# Recognition of a Pedobacter YdhG-like protein by a nanobody

The target is a YdhG-like domain-containing protein from Pedobacter.

Target sequence: MKTDFVEIFQTIRAGLQPYTANGFTALVNSETNYELWSERKVSFEGRKEAPMYFTSVKILKGYVGFYLMSLYIEPELKAMLHPDLLKLLKGKSCFNIKRMDDTLMAQIDEALAVTFTFYKQKGWV

Starting nanobody, numbered sequentially along the chain: QLQLVESGGGLVQAGGSMRLSCAASRNIEFDYVGWHRQAPGKQRELVAKIYGEATRYADSVKGRFTISRDNTKNTVYLQMNSLKVEDTAVYYCAAGIKASSYDYWGQGTQVTVSS

Backbone model:
């Protein structure tokens, strides 16, 4: 059980890092913030083509924020996510993480796989 | 359009194992695919679902059933272990392009678990 926010951040970041071999680039990569964006430029909602935000992890006041852009874009994806992970969801796309164990990290890994499949389905990677 | 054909059902003793197959008429890598079952006198219920590599299971089958996919054969499987009499049902394969709805259904395959 991890409760130190730096350890929680590093654990989640380690889960995100392999996606840089799968069509994503870490456009933000600091000690407190790690963001993955598509390498492809995507025309989303009629906008000019730009890299497409995928996911991030950030140290915030009182918790570690884990963000999945896919849940904002397609709320129905929540049906594929573990209910215990969904209990941590605040708003549309941010999970507030205050404690970390192997079970929660596995649920996060599963959620990443779901949202990666969604980005592949959309042709965004 | 998508056609789904289930196979692999039959009679099995309690405690036994059985593998169901759902053959699709096209690649279903990016479809949401689910196994559902309907026991006599009961409503149809989701048993397991798969999307890409992600899987979800009903509480009643966790640890006993495994859903999997072989994209080279356009086939989704349901491996059922430690079968119970209460697993007796018609099992249906279903697929859709959205996570919470299924637009295409197979005709079903009967699984009968005897004591």
């Amino acid at each position: 059980m991890k409760t130190d926010f730096v350890e929680i951040f590093q654990t989640i970041r380690a889960g995100l890092q392999p996606y840089t071999a799968n069509g994503f680039t870490a456009l933000v990569n600091s000690e407190t913030n790690y963001e993955l964006w598509s390498e492809r430029k995507v025309s989303f909602e009629g906008r000019k083509e730009a890299p497409m935000y995928f996911t991030s992890v950030k140290i915030l006041k009182g918790y570690v924020g884990f963000y999945l852009m896919s849940l904002y874009i397609e709320p129905e994806l929540k049906a594929m996510l573990h209910p215990d992970l969904l209990k941590l969801l605040k708003g549309k796309s941010c999970f507030n993480i205050k404690r970390m164990d192997d079970t929660l990290m596995a649920q996060i890994d599963e959620a990443l796989a779901v949202t990666f499949t969604f980005y592949k389905q959309k042709g965004w990677v | 359009q998508l056609q789904l054909v289930e196979s692999g059902g039959g009679l099995v003793q309690a405690g036994g194992s059985m593998r169901l197959s759902c053959a699709a008429s096209r690649n279903i890598e990016f479809d949401y695919v689910g196994w559902h079952r309907q026991a006599p006198g009961k409503q149809r219920e989701l048993v397991a679902k798969i999307y890409g590599e992600a899987t979800r299971y009903a509480d009643s089958v966790k640890g006993r059933f495994t859903i999997s996919r072989d994209n080279t054969k356009n086939t989704v499987y349901l491996q059922m272990n430690s079968l119970k009499v209460e697993d007796t049902a018609v099992y249906y394969c279903a697929a859709g392009i959205k996570a919470s709805s299924y637009d295409y259904w197979g005709q079903g395959t009967q699984v009968t678990v005897s004591s």

All structures and effects on binding described here are computed predictions, and none is measured.

## Leucine in place of Tyr51, tryptophan in place of Ala54

Both changes lie in the binder's CDR2 loop. Tyr51 rests on target Met80, Val114 and Thr117 and hydrogen-bonds to Gln121 and the Phe118 backbone, while binder Ala54 touches Val114. Per the model, the pair probably impairs recognition, so the starting design remains the template for further changes.

The binder docks differently, with Leu51 on target Met80, Ala113 and Val114, and Trp54 on Glu110 and Ala113. Either the lost ring or the added bulk could be responsible.

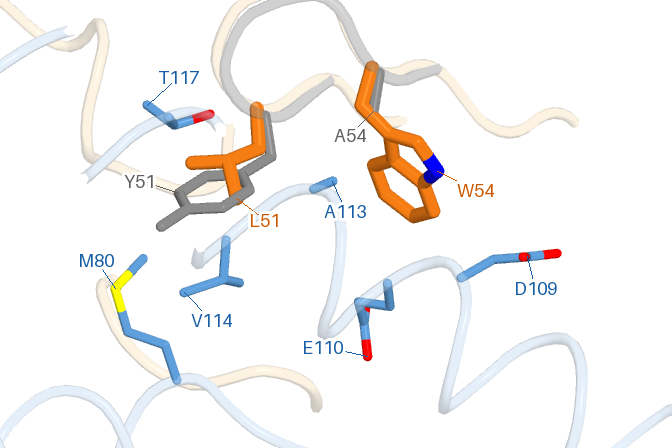
Leucine in place of Tyr51 and tryptophan in place of Ala54 (old side chains gray, new orange) near target Met80, Glu110 and Val114 (blue), with the old binder overlaid on the new pose. The close-ups each come from a single predicted structure, whose polar contacts are dashed; some don't hold up in repeat predictions, and the text doesn't count them.

## Tyrosine in place of Arg56, serine in place of Ala99

Arg56 in CDR2 lies against target Met80 and His82 and forms a salt bridge with Glu110. Ala99 in CDR3 touches target Glu76. Replacing both likely makes the nanobody a much looser binder than the template.

No reliable pose emerges. The missing salt bridge is a plausible cause, but this variant cannot separate the changes.

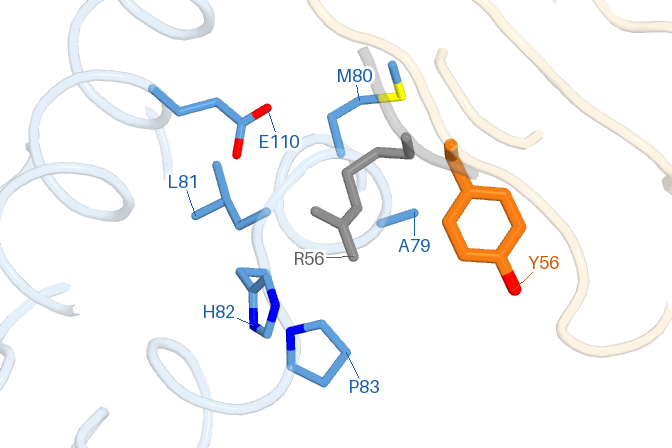
Tyrosine in place of Arg56, with target Met80, His82 and Glu110.

## Aspartate in place of Ile97, threonine in place of Ser100

In CDR3, Ile97 only grazes target Gln121, and Ser100 hydrogen-bonds to target Glu76. The variant should bind more avidly than the template, and both changes are carried forward.

Thr100 preserves the hydrogen bond, while Asp97 makes no lasting contact with the target. These contacts do not explain the gain.

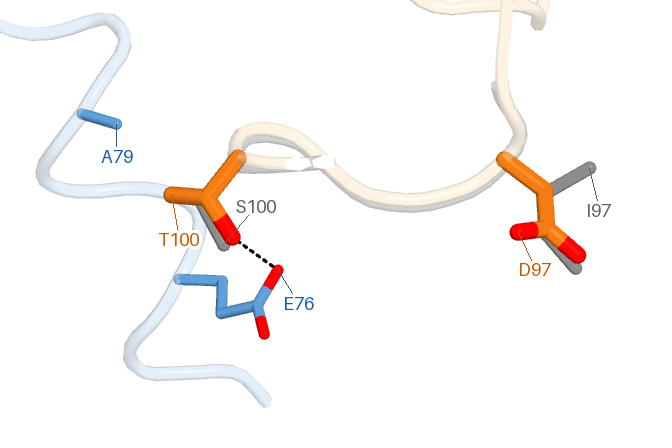
Threonine in place of Ser100 and aspartate in place of Ile97, with target Glu76 and Ala79.

## Tyrosine alone in place of Arg56

In the new template, Arg56 touches target Met80, Leu81 and His82 and pairs with Glu110. Per the model, tyrosine here probably impairs recognition severely, and arginine stays.

The binder again finds no convincing pose, this time through a single change. A rigid, neutral ring presumably cannot replace a flexible chain that lies along the surface and ends in a charge complementary to Glu110.

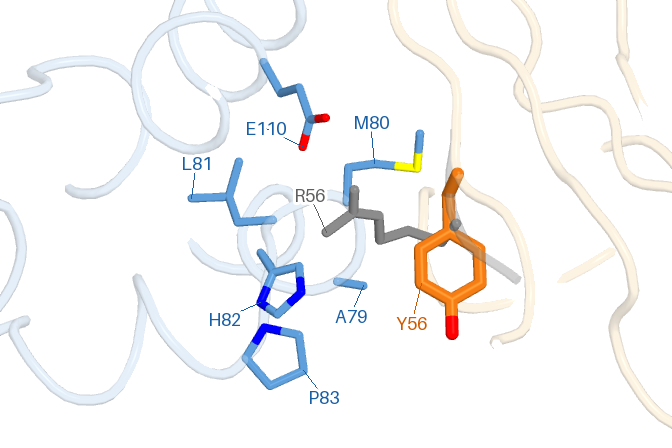
Tyrosine in place of Arg56, with target Met80, Leu81, His82 and Glu110.

## Phenylalanine in place of Tyr51

The binder's Tyr51 covers target Met80, Val114 and Thr117 and hydrogen-bonds to Gln121. Removing its hydroxyl likely yields a tighter binder, which becomes the template.

Phe51 contacts all those residues and Phe118 as well. Target Gln121 gains hydrogen bonds to the backbone of binder Phe30 and Asp97. Binder Thr100 settles against Glu76, while Ala54 leaves Val114. The largely nonpolar patch seems to suit a plain ring, which may also free Gln121 for other partners.

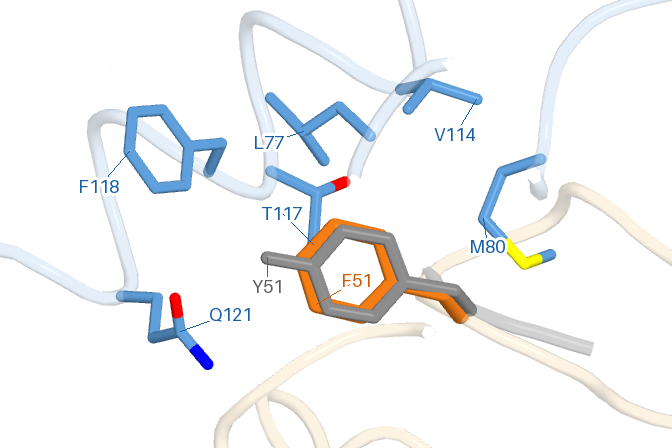
Phenylalanine in place of Tyr51, with target Met80, Val114, Phe118 and Gln121.

## Serine in place of Gly52

Gly52 in CDR2 has no side chain and merely brushes target Thr117. With serine here, the nanobody should bind more avidly than the template, and the change is kept.

Ser52 fits against target Val114 and Thr117 and hydrogen-bonds to Thr117 and the Ala113 backbone. Binder Glu53 now reaches Ala113, and binder Ala54 reaches Met80 and Glu110, although Phe51 slips off Phe118 and Gln121. A small hydroxyl side chain appears to fasten the loop to the target helix.

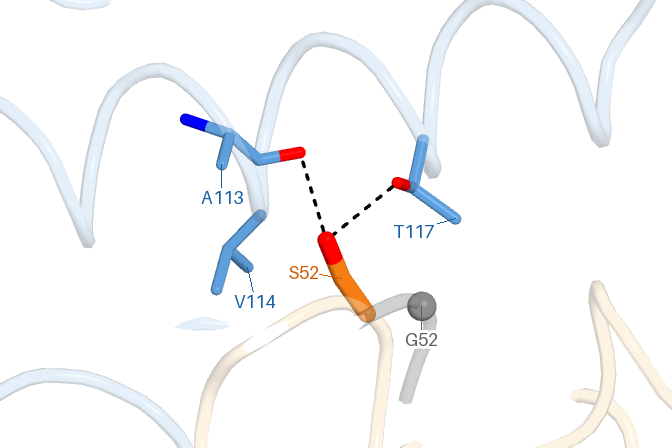
Serine in place of Gly52, with target Ala113, Val114 and Thr117.

## Serine in place of Arg56, asparagine in place of Lys98

Binder Arg56 now supplements its earlier contacts with hydrogen bonds to the backbone of target Met80 and Leu81. Lys98 in CDR3 forms a salt bridge with target Glu74 and touches Glu76. The model suggests that these changes greatly impair recognition, and neither is kept.

No dependable pose results. Each change removes a positive charge facing a glutamate, so both may contribute.

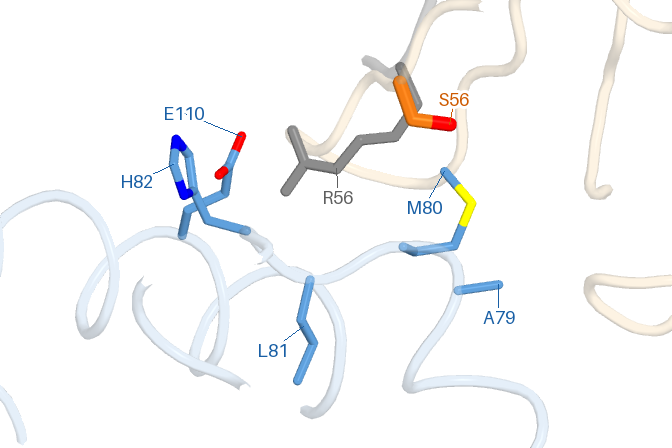
Serine in place of Arg56, with target Met80, Leu81 and Glu110.

## Leucine in place of Ser52

Binder Ser52 sits against target Val114, hydrogen-bonded to Ala113 and Thr117. Leucine likely makes the binder far looser than the template, so serine stays.

The model cannot place this variant with confidence. Leucine has no hydroxyl to make those bonds and is probably too large for a position so close to the helix.

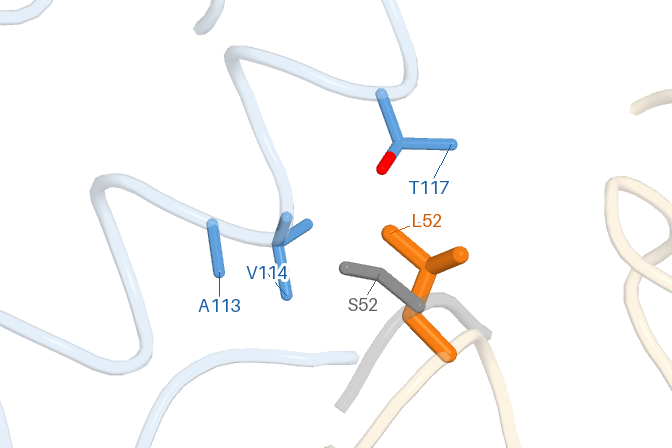
Leucine in place of Ser52, with target Ala113, Val114 and Thr117.

## Tyrosine in place of Arg56, arginine in place of Lys98

The binder's Arg56 and Lys98 form salt bridges with target Glu110 and Glu74, respectively. The variant should bind far less avidly than the template and is set aside.

Arg98 pairs with target Glu76, but Tyr56 holds no stable contact. Since tyrosine at 56 is damaging alone, it probably accounts for much of the loss.

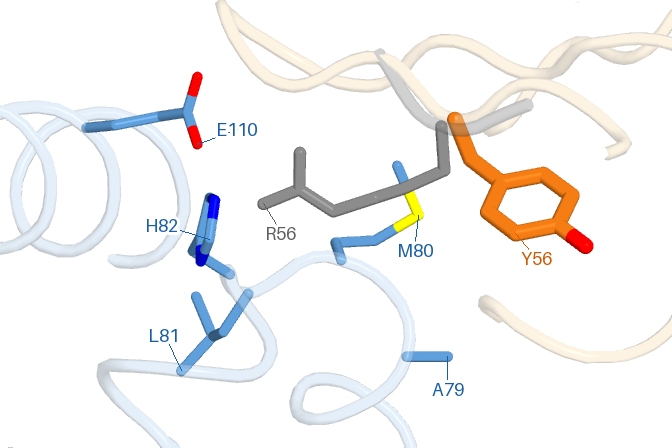
Tyrosine in place of Arg56, with target Met80, His82 and Glu110.

## Tyrosine in place of Phe30

Phe30 in CDR1 lies across target Thr117, Lys120 and Gln121, its backbone hydrogen-bonded to Gln121. Per the model, tyrosine probably leaves recognition intact, and the template is unchanged.

Tyr30 makes the same contacts, which suggests that the ring does the work and the hydroxyl adds little.

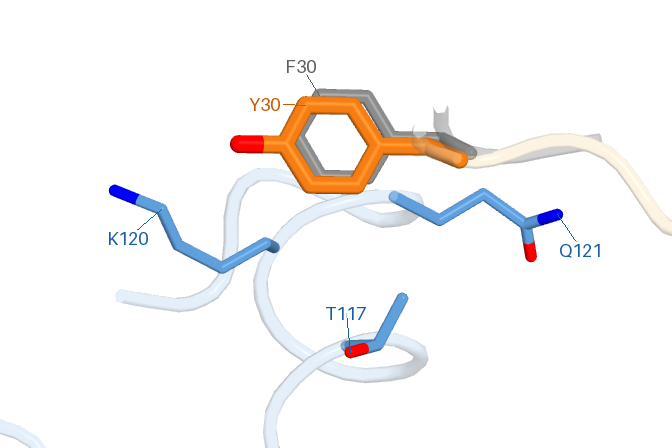
Tyrosine in place of Phe30, with target Thr117, Lys120 and Gln121.

## Glutamine in place of Lys49, arginine in place of Glu53

In CDR2, Lys49 hydrogen-bonds to the backbone of target Ala79 and touches Met80, while Glu53 rests on target Ala113. Together the changes likely give a much looser binder, and the template stands.

The pose shifts. Gln49 has no steady partner, and Arg53 meets target Gly15, bonds to the Ala14 backbone and forms a salt bridge with Asp109. These new contacts apparently fail to make up for the original arrangement.

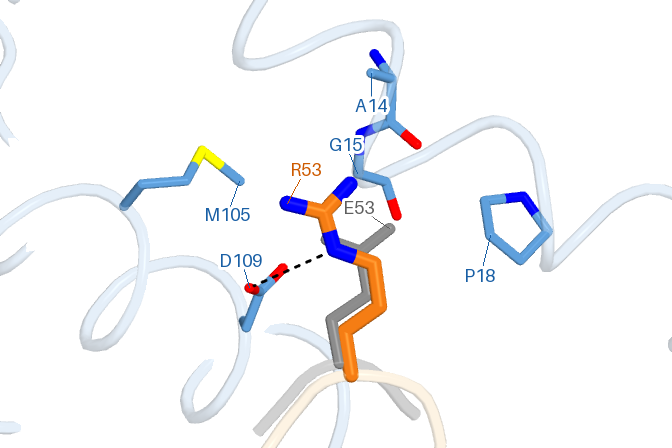
Arginine in place of Glu53 near target Ala14, Gly15 and Asp109, with the old binder overlaid on the new pose.

## Arginine in place of Glu53, proline in place of Ala99

The binder's Glu53 and Ala99 touch target Ala113 and Glu76, respectively. This variant should bind more avidly than the template, which it replaces.

Arg53 lies on target Ala113 and Asp109 and hydrogen-bonds to the Asp109 backbone. Pro99 spans target Glu74, Glu76 and Leu77, while binder Ala54 loses Met80. Arginine may suit the acidic surroundings and proline may stiffen CDR3, but their shares are unknown. That Arg53 is tolerated here points to the loss of Lys49 as the preceding variant's likely problem.

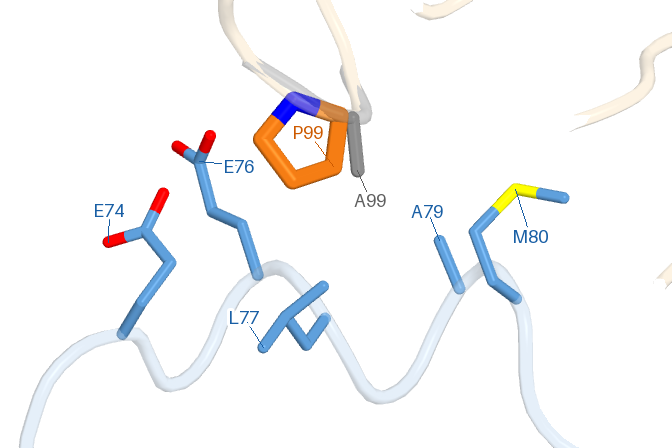
Proline in place of Ala99, with target Glu74, Glu76 and Leu77.

## Tyrosine in place of Phe30, alongside Arg53 and Pro99

Binder Phe30 still rests on target Thr117, Lys120 and Gln121. Per the model, tyrosine probably leaves recognition much as it is, and phenylalanine stays.

The packing and the backbone bond to Gln121 persist, so the two rings again seem interchangeable.

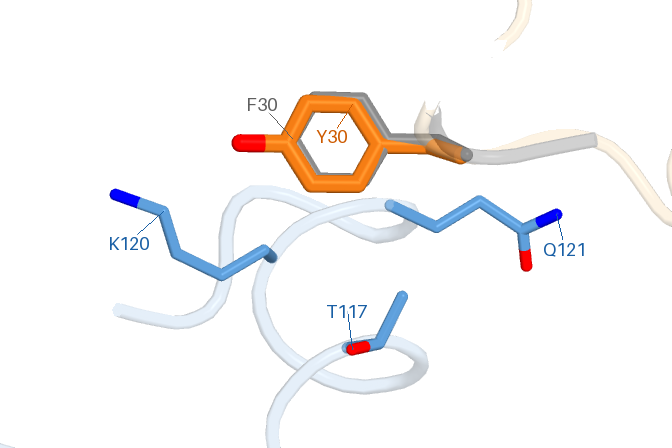
Tyrosine in place of Phe30, beside target Thr117, Lys120 and Gln121.

## Glutamine in place of Phe30, threonine in place of Arg56

Binder Phe30 covers the target helix around Lys120, while binder Arg56 links Glu110 to the stretch from Met80 to His82. Replacing both likely loosens binding greatly, and the variant is dropped.

Gln30 touches only target Gln121, and Thr56 scarcely reaches Glu110. Two anchors appear to weaken at once.

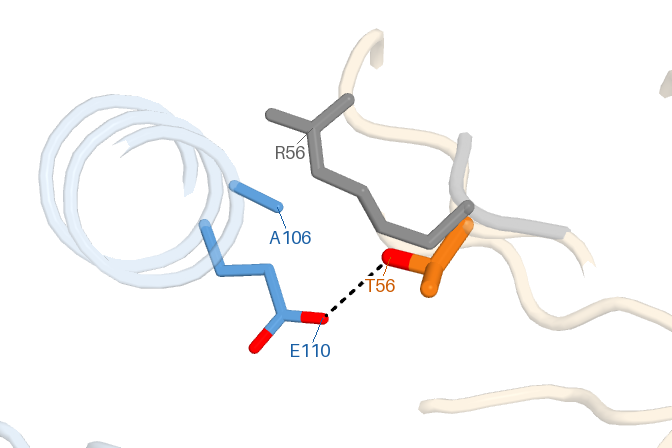
Threonine in place of Arg56 near target Ala106 and Glu110, with the old binder overlaid on the new pose.

## Aspartate in place of Phe30

This change removes the binder ring that lies on target Thr117, Lys120 and Gln121. The variant should bind less avidly than the template and is not kept.

Asp30 retains the Thr117 contact and the backbone bond to Gln121, and gains a salt bridge with Lys120. That ion pair, which must compete with water, is probably worth less than the ring's broad packing.

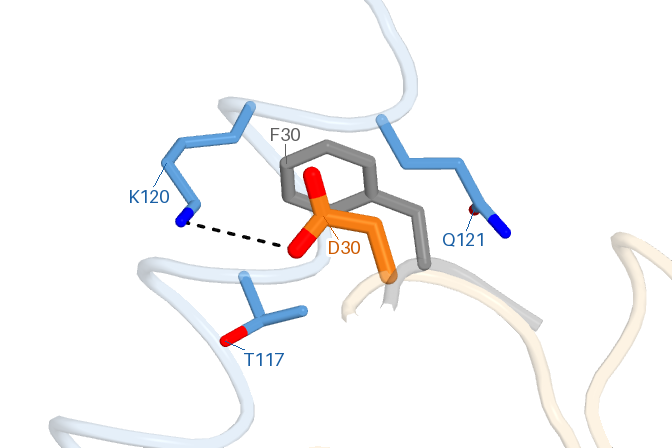
Aspartate in place of Phe30, with target Thr117, Lys120 and Gln121.

## Glutamine in place of Lys49, isoleucine in place of Ser52

The binder's Lys49 and Ser52 hydrogen-bond to the target backbone at Ala79 and Ala113, respectively. Per the model, the pair of changes probably impairs recognition severely, leaving the template in place.

The binder adopts another pose, with Gln49 disengaged and Ile52 against target Tyr19. Lost hydrogen bonds and crowding at position 52 may both contribute.

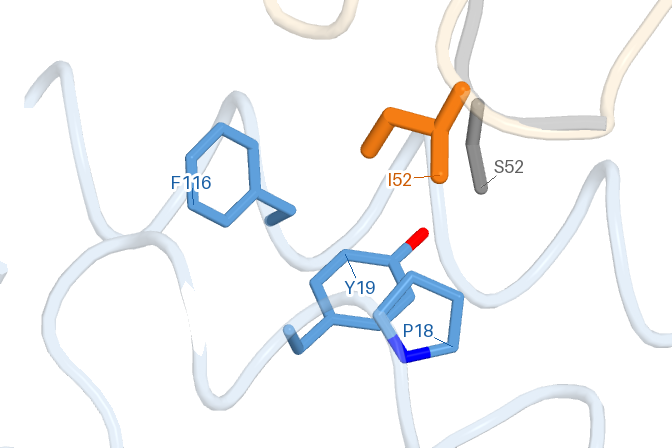
Isoleucine in place of Ser52 near target Pro18, Tyr19 and Phe116, with the old binder overlaid on the new pose.

## The final design and what the target favors

The best design carries Phe51, Ser52, Arg53, Asp97, Pro99 and Thr100. Its interface is modelled with confidence, and it is predicted to bind far better than the starting nanobody.

Final sequence: QLQLVESGGGLVQAGGSMRLSCAASRNIEFDYVGWHRQAPGKQRELVAKIFSRATRYADSVKGRFTISRDNTKNTVYLQMNSLKVEDTAVYYCAAGDKPTSYDYWGQGTQVTVSS

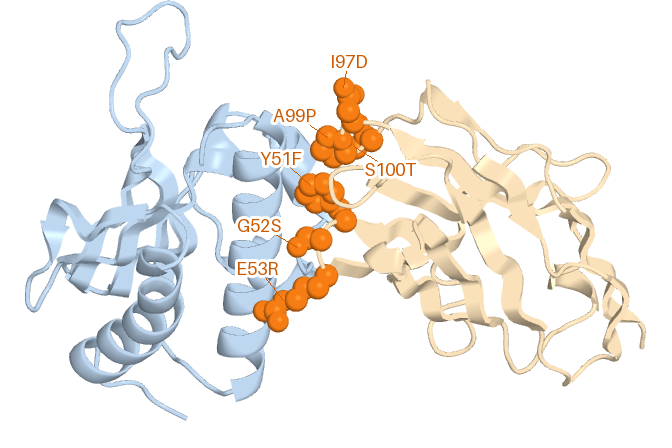
The final complex, with the target pale blue, the binder pale orange and side chains that differ from the start as orange spheres.

The predictions favor an interface centered on CDR2. Position 56 calls for arginine, reaching target Glu110 and the backbone of Met80 and Leu81. Position 51 prefers phenylalanine on the nonpolar patch around target Met80 and Val114, and position 52 a small serine bonded to Ala113 and Thr117. Binder Lys49 seems worth keeping, although it is never changed alone. In CDR1, either phenylalanine or tyrosine serves at position 30.

Binder Arg53 with Pro99, and Asp97 with Thr100, are supported only as pairs, with the proline and threonine engaging the target around Glu76. The predictions argue against neutral replacements for Arg56, bulky aliphatic side chains at 52, and trading the ring at 30 for a salt bridge.